The binder, a 121-residue nanobody, covered a surface formed mainly by β-strands, together with neighbouring loops and a short helical stretch. This surface belonged to the target, a THAP4-like heme-binding β-barrel domain-containing protein from Pentapetalae, of which the sequence below may be a single domain.

Target: MEDVTATASPDIPMHPAIAPISYLLGTWKGQGEGGFPTINSFSYVEHLNFSHSGKPFIAYTQKTWKLNSGEPMHAESGFWRPKPDGSIEVVISQSTGLVEVQSF

Starting nanobody: QVQLQESGGGLVQPGGSLRLSCAASGRIFIIAKMSWFRQAPGKEREFVAVARWLSGNIFYADSVQGRFTVSRDDAKNTVYLQMNSLKPEDTAVYYCAIEEFRKGSSTETYWGQGTQVTVSA

All structures and binding outcomes were computed, and no measured affinities support them. Residues were numbered sequentially along each chain, without an antibody numbering scheme. Each design made replacements in the parent sequence, the best nanobody up to that point. The first parent could not be placed on the target with confidence.

## Design 1: F29V and N57R

With F29V in CDR1 and N57R in CDR2, the target was predicted to be engaged about as well as by the parent sequence. Neither the smaller hydrophobic side chain nor the added positive charge came with a reliable binding mode, and neither was kept.

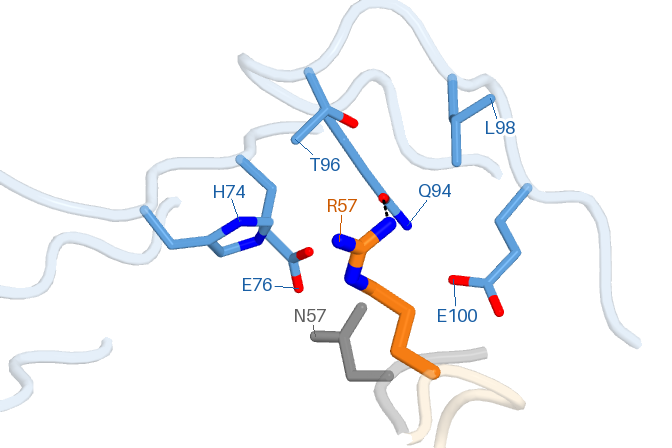
N57R near target H74, E76 and Q94, with the old binder laid onto the new pose; in close-ups the old side chain is gray, the new one orange and target residues blue. The close-ups each come from a single predicted structure, whose polar contacts are dashed; the text counts only contacts that most of the models share.

## Design 2: F59W

The F59W variant was predicted to bind on a par with the parent sequence. Placement was uncertain with either aromatic ring at this CDR2 position, and F59 was retained.

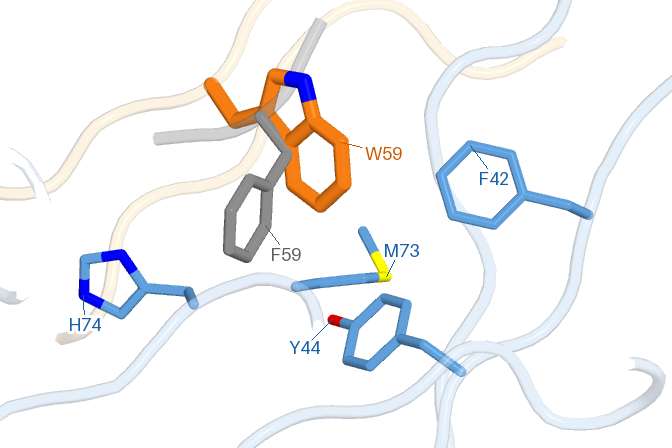
F59W with target F42, Y44, M73 and H74.

## Design 3: G104A

For G104A in CDR3, predicted affinity showed no real departure from the parent sequence. The alanine only grazed target K29, apparently too little contact to matter, and was not adopted.

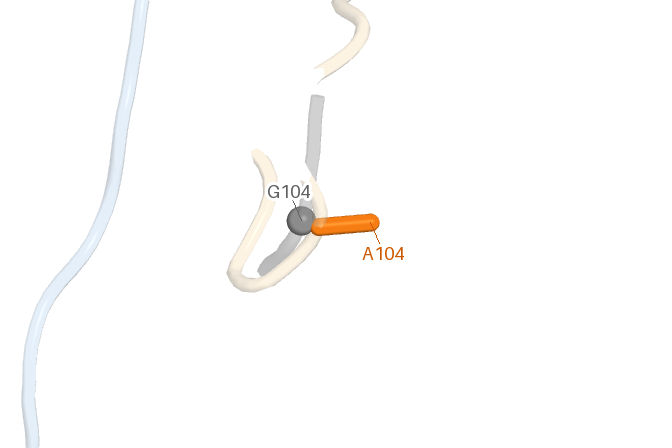
G104A, with no target residue close enough to be drawn.

## Design 4: R102Q

With R102Q in CDR3, modelled engagement of the target matched that of the parent sequence. Removing the positive charge left the binding mode unresolved, and the arginine stayed.

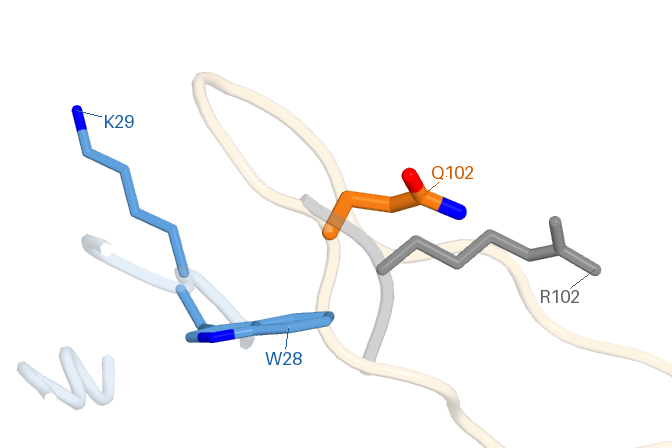
R102Q with target W28 and K29.

## Design 5: F101S

The CDR3 variant F101S was expected to bind about as tightly as the parent sequence, and was set aside. Because neither could be positioned reliably, the comparison said little about exchanging this ring for a small polar group.

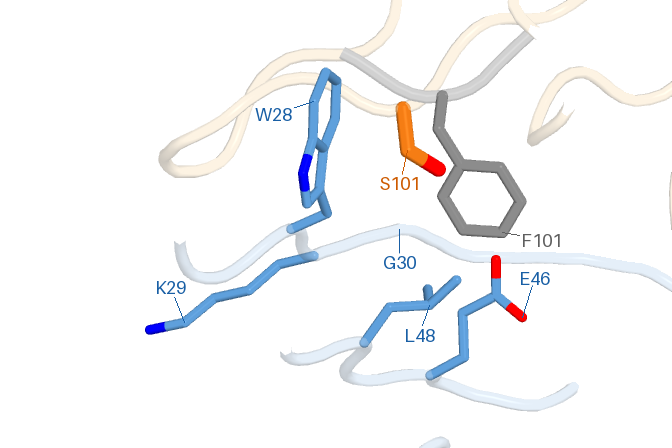
F101S with target W28, K29, G30, E46 and L48.

## Design 6: L54F

For L54F in CDR2, predicted affinity improved over the parent sequence. The leucine version had lacked a defined binding mode, whereas F54 rested against target Y60, W80 and F104. A broad, flat ring among these aromatic residues may have helped settle the nanobody in place. This design became the parent.

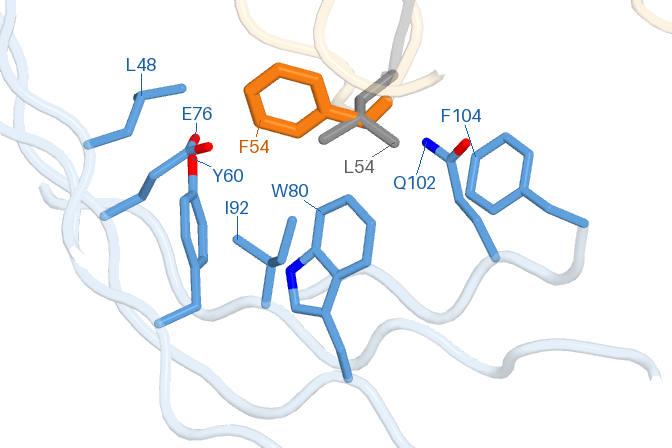
L54F with target L48, Y60, W80 and F104 among the surrounding residues.

## Design 7: F54G and K103R

With F54G in CDR2 and K103R in CDR3, the target was predicted to be engaged far worse than by the parent sequence. In the parent, F54 met the aromatic patch, while binder K103 lay against target W28 and hydrogen-bonded to the backbone of Y23 and L25. The variant had no reliable placement. Loss of the ring, a poor fit of arginine's broader tip, or both could have been responsible, and the pair was discarded.

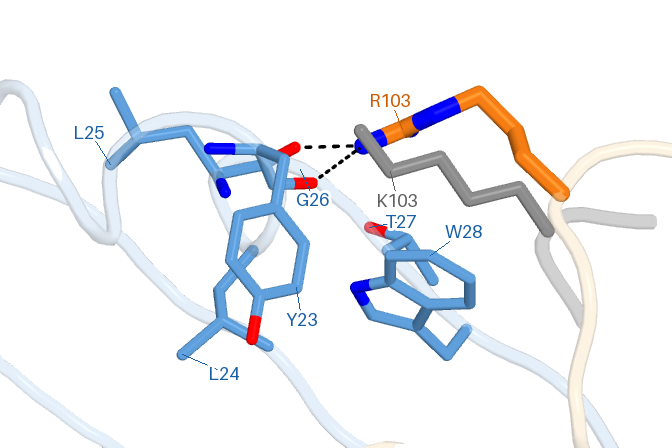
K103R with the target stretch from Y23 to W28.

## Design 8: F101M and R102K

The CDR3 variant carrying F101M and R102K was computed to bind on a par with the parent sequence. Methionine kept the phenylalanine's contacts with target W28, K29, E46 and L48, though not G30, suggesting that an aromatic ring was unnecessary here. Binder R102 had formed a backbone-to-backbone hydrogen bond with target K29, whereas lysine only brushed W28 and K29. Binder I31 also lost target L24 and W80, and binder N57 its hydrogen bond to target H74. The contacts did not explain why these losses were tolerated. The parent was unchanged.

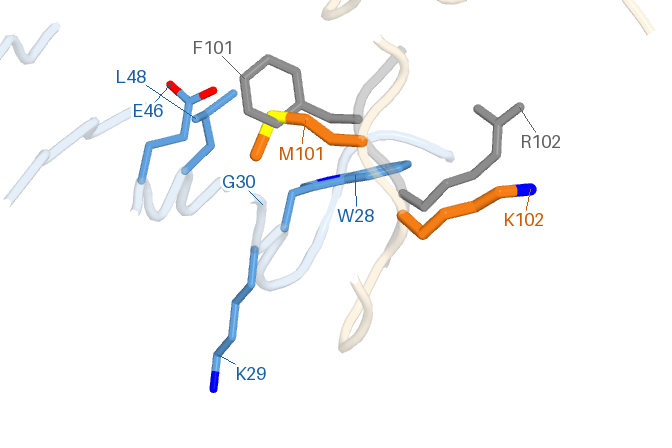
F101M and R102K with target W28, K29, G30, E46 and L48.

## Design 9: R102G

For R102G, predicted affinity stayed close to that of the parent sequence. Glycine preserved the main-chain hydrogen bond with target K29, so the arginine side chain appeared dispensable. Elsewhere, binder E46 and D62 gained contact with target P37 and F36, respectively, while binder F47 left target G35. The replacement was not carried forward.

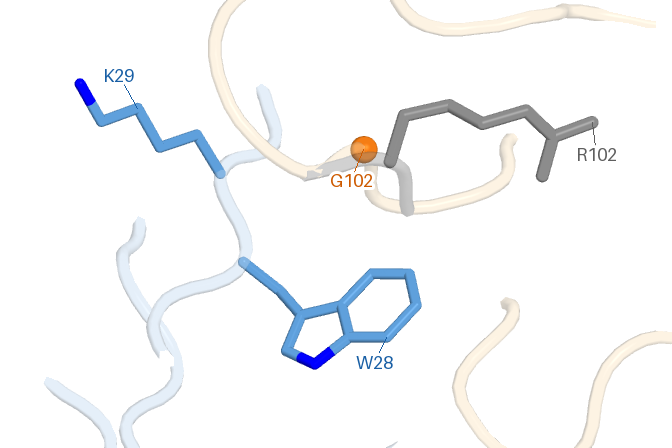
R102G with target W28 and K29.

## Design 10: F54Y

With F54Y in place, the target was predicted to be engaged as well as by the parent sequence. Tyrosine retained the packing against target Y60, W80 and F104, reached L48 and added a hydrogen bond to Y60, while binder F59 gained contact with target H74. The cost of taking a hydroxyl out of water may have offset these additions. F54 was kept.

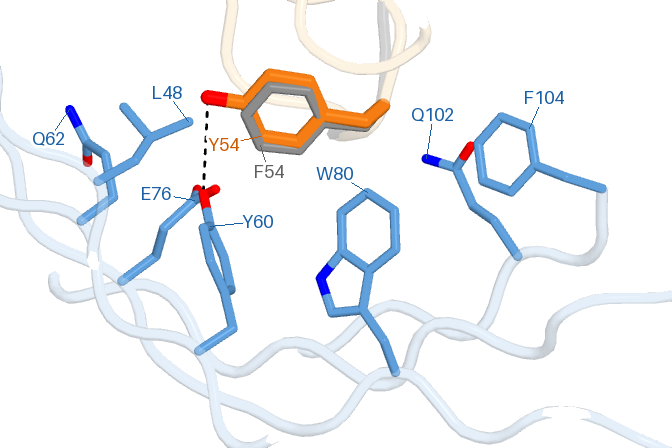
F54Y with target L48, Y60, W80 and F104 among the surrounding residues.

## Design 11: I31E

The CDR1 variant I31E was predicted to bind far more loosely than the parent sequence. Isoleucine had nestled among target L24, W28, L48 and W80, and with glutamate no dependable pose was found. These nonpolar surroundings probably could not compensate for burying a carboxylate. I31 was retained.

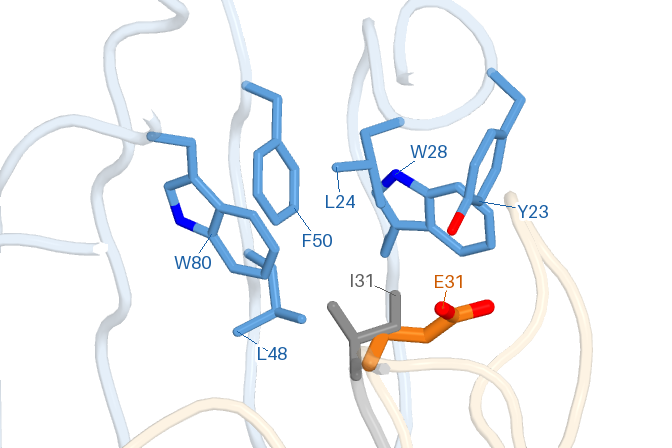
I31E with target Y23, L24, W28, L48, F50 and W80.

## Design 12: K33N

For K33N in CDR1, predicted affinity showed a large improvement over the parent sequence. Lysine had formed a salt bridge with target E46 and a hydrogen bond with Y44, while asparagine made only glancing contact with both. The pose shifted: binder I30 moved from target W80 and F104 to Y23 and W28, binder I31 left target L24, and framework F37 reached target E33.

The local contacts alone did not explain the gain. The shorter, neutral side chain may have allowed the whole nanobody to seat better, outweighing the lost salt bridge. This design became the parent.

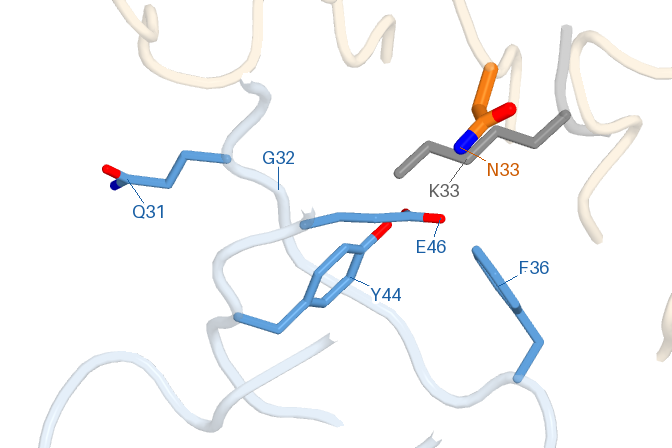
K33N with target Q31, G32, F36, Y44 and E46.

## Design 13: W53R

With W53R in CDR2, modelled engagement of the target was far worse than for the parent sequence. Tryptophan had lain against target L48, F50 and W80, and the arginine variant could not be placed reliably. A flexible, charged side chain was probably a poor substitute for the indole on this hydrophobic patch. W53 stayed.

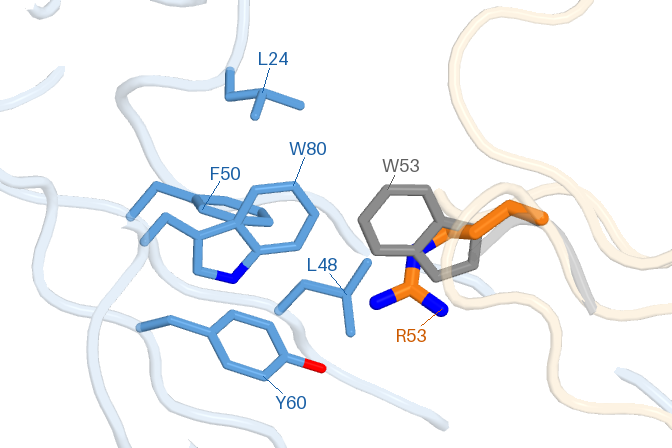
W53R with target L24, L48, F50, Y60 and W80, the variant laid onto the earlier design's pose.

## Design 14: F54R and S106K

The variant with F54R in CDR2 and S106K in CDR3 was expected to bind far more loosely than the parent sequence. In the shifted pose, F54 had contacted target W80, V90, Q102 and F104. Arginine instead lay against target E76 and I92, with salt bridges to E76 and E100 and a hydrogen bond to Q102. Binder S106 had touched target K29 and G30, but lysine found no stable partner, and framework F37 and W111 both lost target E33.

The new salt bridges evidently did not compensate for these disruptions, which could not be assigned to either replacement alone. Neither was kept.

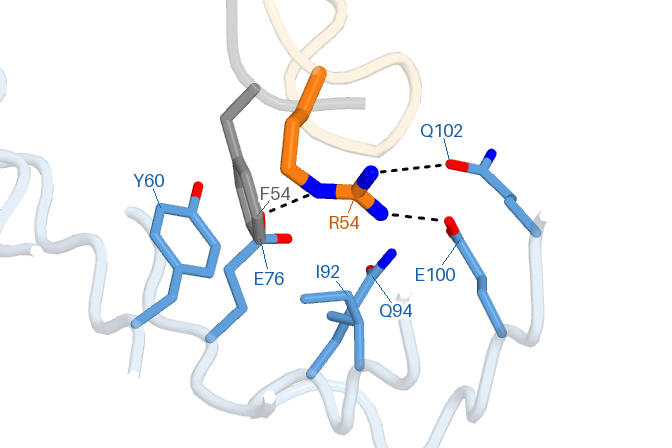
F54R with target E76, I92, E100 and Q102 among the surrounding residues, the old binder laid onto the new pose.

## Design 15: R102Y and K103M

For R102Y and K103M in CDR3, predicted affinity declined sharply from the parent sequence. The parent's hydrogen bonds from R102 to the target K29 backbone, and from K103 to the Y23 and L25 backbone, gave way to an unresolved binding mode. Methionine cannot donate hydrogen bonds as lysine's amino group does, which made K103M a plausible cause, although the bulky tyrosine could also have interfered. Both were dropped.

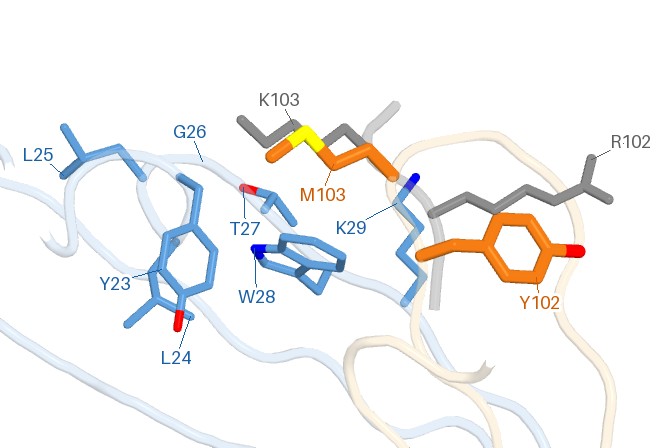
R102Y and K103M with the target stretch from Y23 to K29.

## Design 16: G56S

With G56S in CDR2, the target was predicted to be engaged about as well as by the parent sequence. Glycine had made no persistent contact, and serine added a hydrogen bond to target Q102. That bond alone seemed to be worth little, and the parent was unchanged.

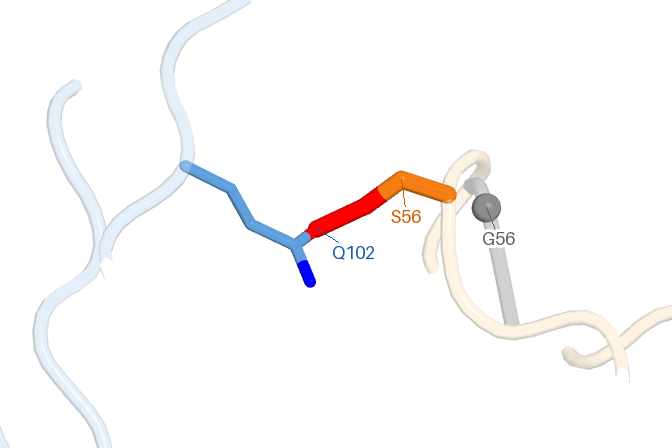
G56S with target Q102.

## Design 17: F54N

The F54N variant was computed to bind on a par with the parent sequence. Phenylalanine's packing against target W80, V90, Q102 and F104 was reduced to marginal contact between asparagine and target E76, Q102 and F104. The contacts did not account for this tolerance, though the pose adopted after K33N may have depended less on the ring. F54 was retained.

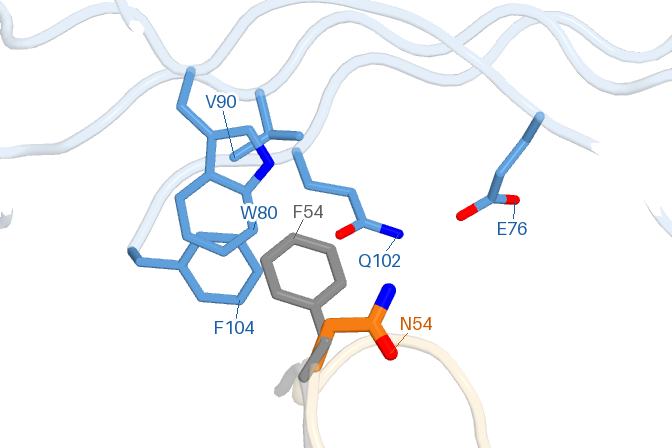
F54N with target E76, W80, V90, Q102 and F104.

## Design 18: G56S and F101L

For G56S in CDR2 combined with F101L in CDR3, predicted affinity improved over the parent sequence. Where glycine had no steady partner, S56 hydrogen-bonded to target E100 and Q102, and also bonded to Q102 through its backbone. Leucine kept the phenylalanine's contacts with target W28, K29, E46 and L48, but not G30. Binder N33 gained a hydrogen bond to target E46, and binder T109 came against target E33.

The smaller leucine may have let neighbouring polar groups approach more closely. G56S alone had made little difference and F101L was not tried alone, so the gain could have come from leucine or from the combination. Both were kept.

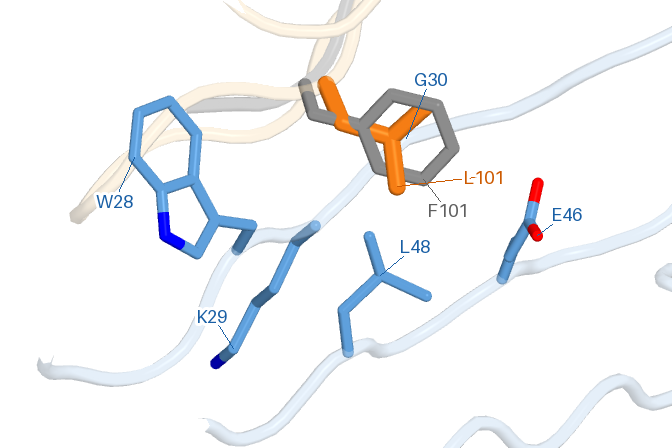
F101L with target W28, K29, G30, E46 and L48.

## Final design and target preferences

Design 18 was the best overall, carrying K33N, L54F, G56S and F101L. It was predicted to bind far better than the starting nanobody, with moderate confidence in the modelled interface.

Final nanobody: QVQLQESGGGLVQPGGSLRLSCAASGRIFIIANMSWFRQAPGKEREFVAVARWFSSNIFYADSVQGRFTVSRDDAKNTVYLQMNSLKPEDTAVYYCAIEELRKGSSTETYWGQGTQVTVSA

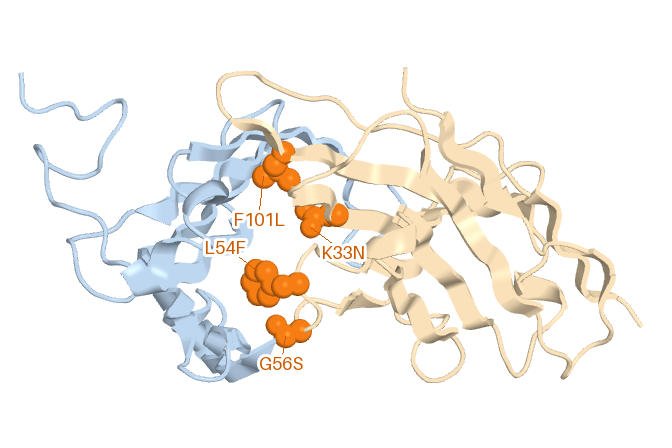
The whole final complex, with the target pale blue, the binder pale orange and side chains that differ from the start as orange spheres.

The predictions favored hydrophobic side chains over the patch formed by target Y23, W28, L48, F50 and W80. Binder I30, I31, W53 and L101 covered it, with I31 and W53 both sensitive to replacement. At binder position 54, beside target W80 and F104, phenylalanine and tyrosine served equally in the earlier pose, and asparagine was tolerated in the later one.

Around this core, the predictions favored small, neutral polar residues: binder N33 facing target E46 and, in combination with L101, binder S56 facing target E100 and Q102. Binder R52 supplied a salt bridge to target E46, binder N57 and E99 hydrogen-bonded to target Q94 and Y44, and framework F37 and W111 rested on target E33, although the value of these contacts was not isolated. In CDR3, position 102 bonded to the target through its backbone and accepted glycine. K103 appeared worth preserving, though it was only ever replaced alongside another residue.

The predictions argued against charged side chains on the hydrophobic patch, as at binder positions 31 and 53, and against choosing a residue for its salt bridges alone, as lysine at position 33 illustrated.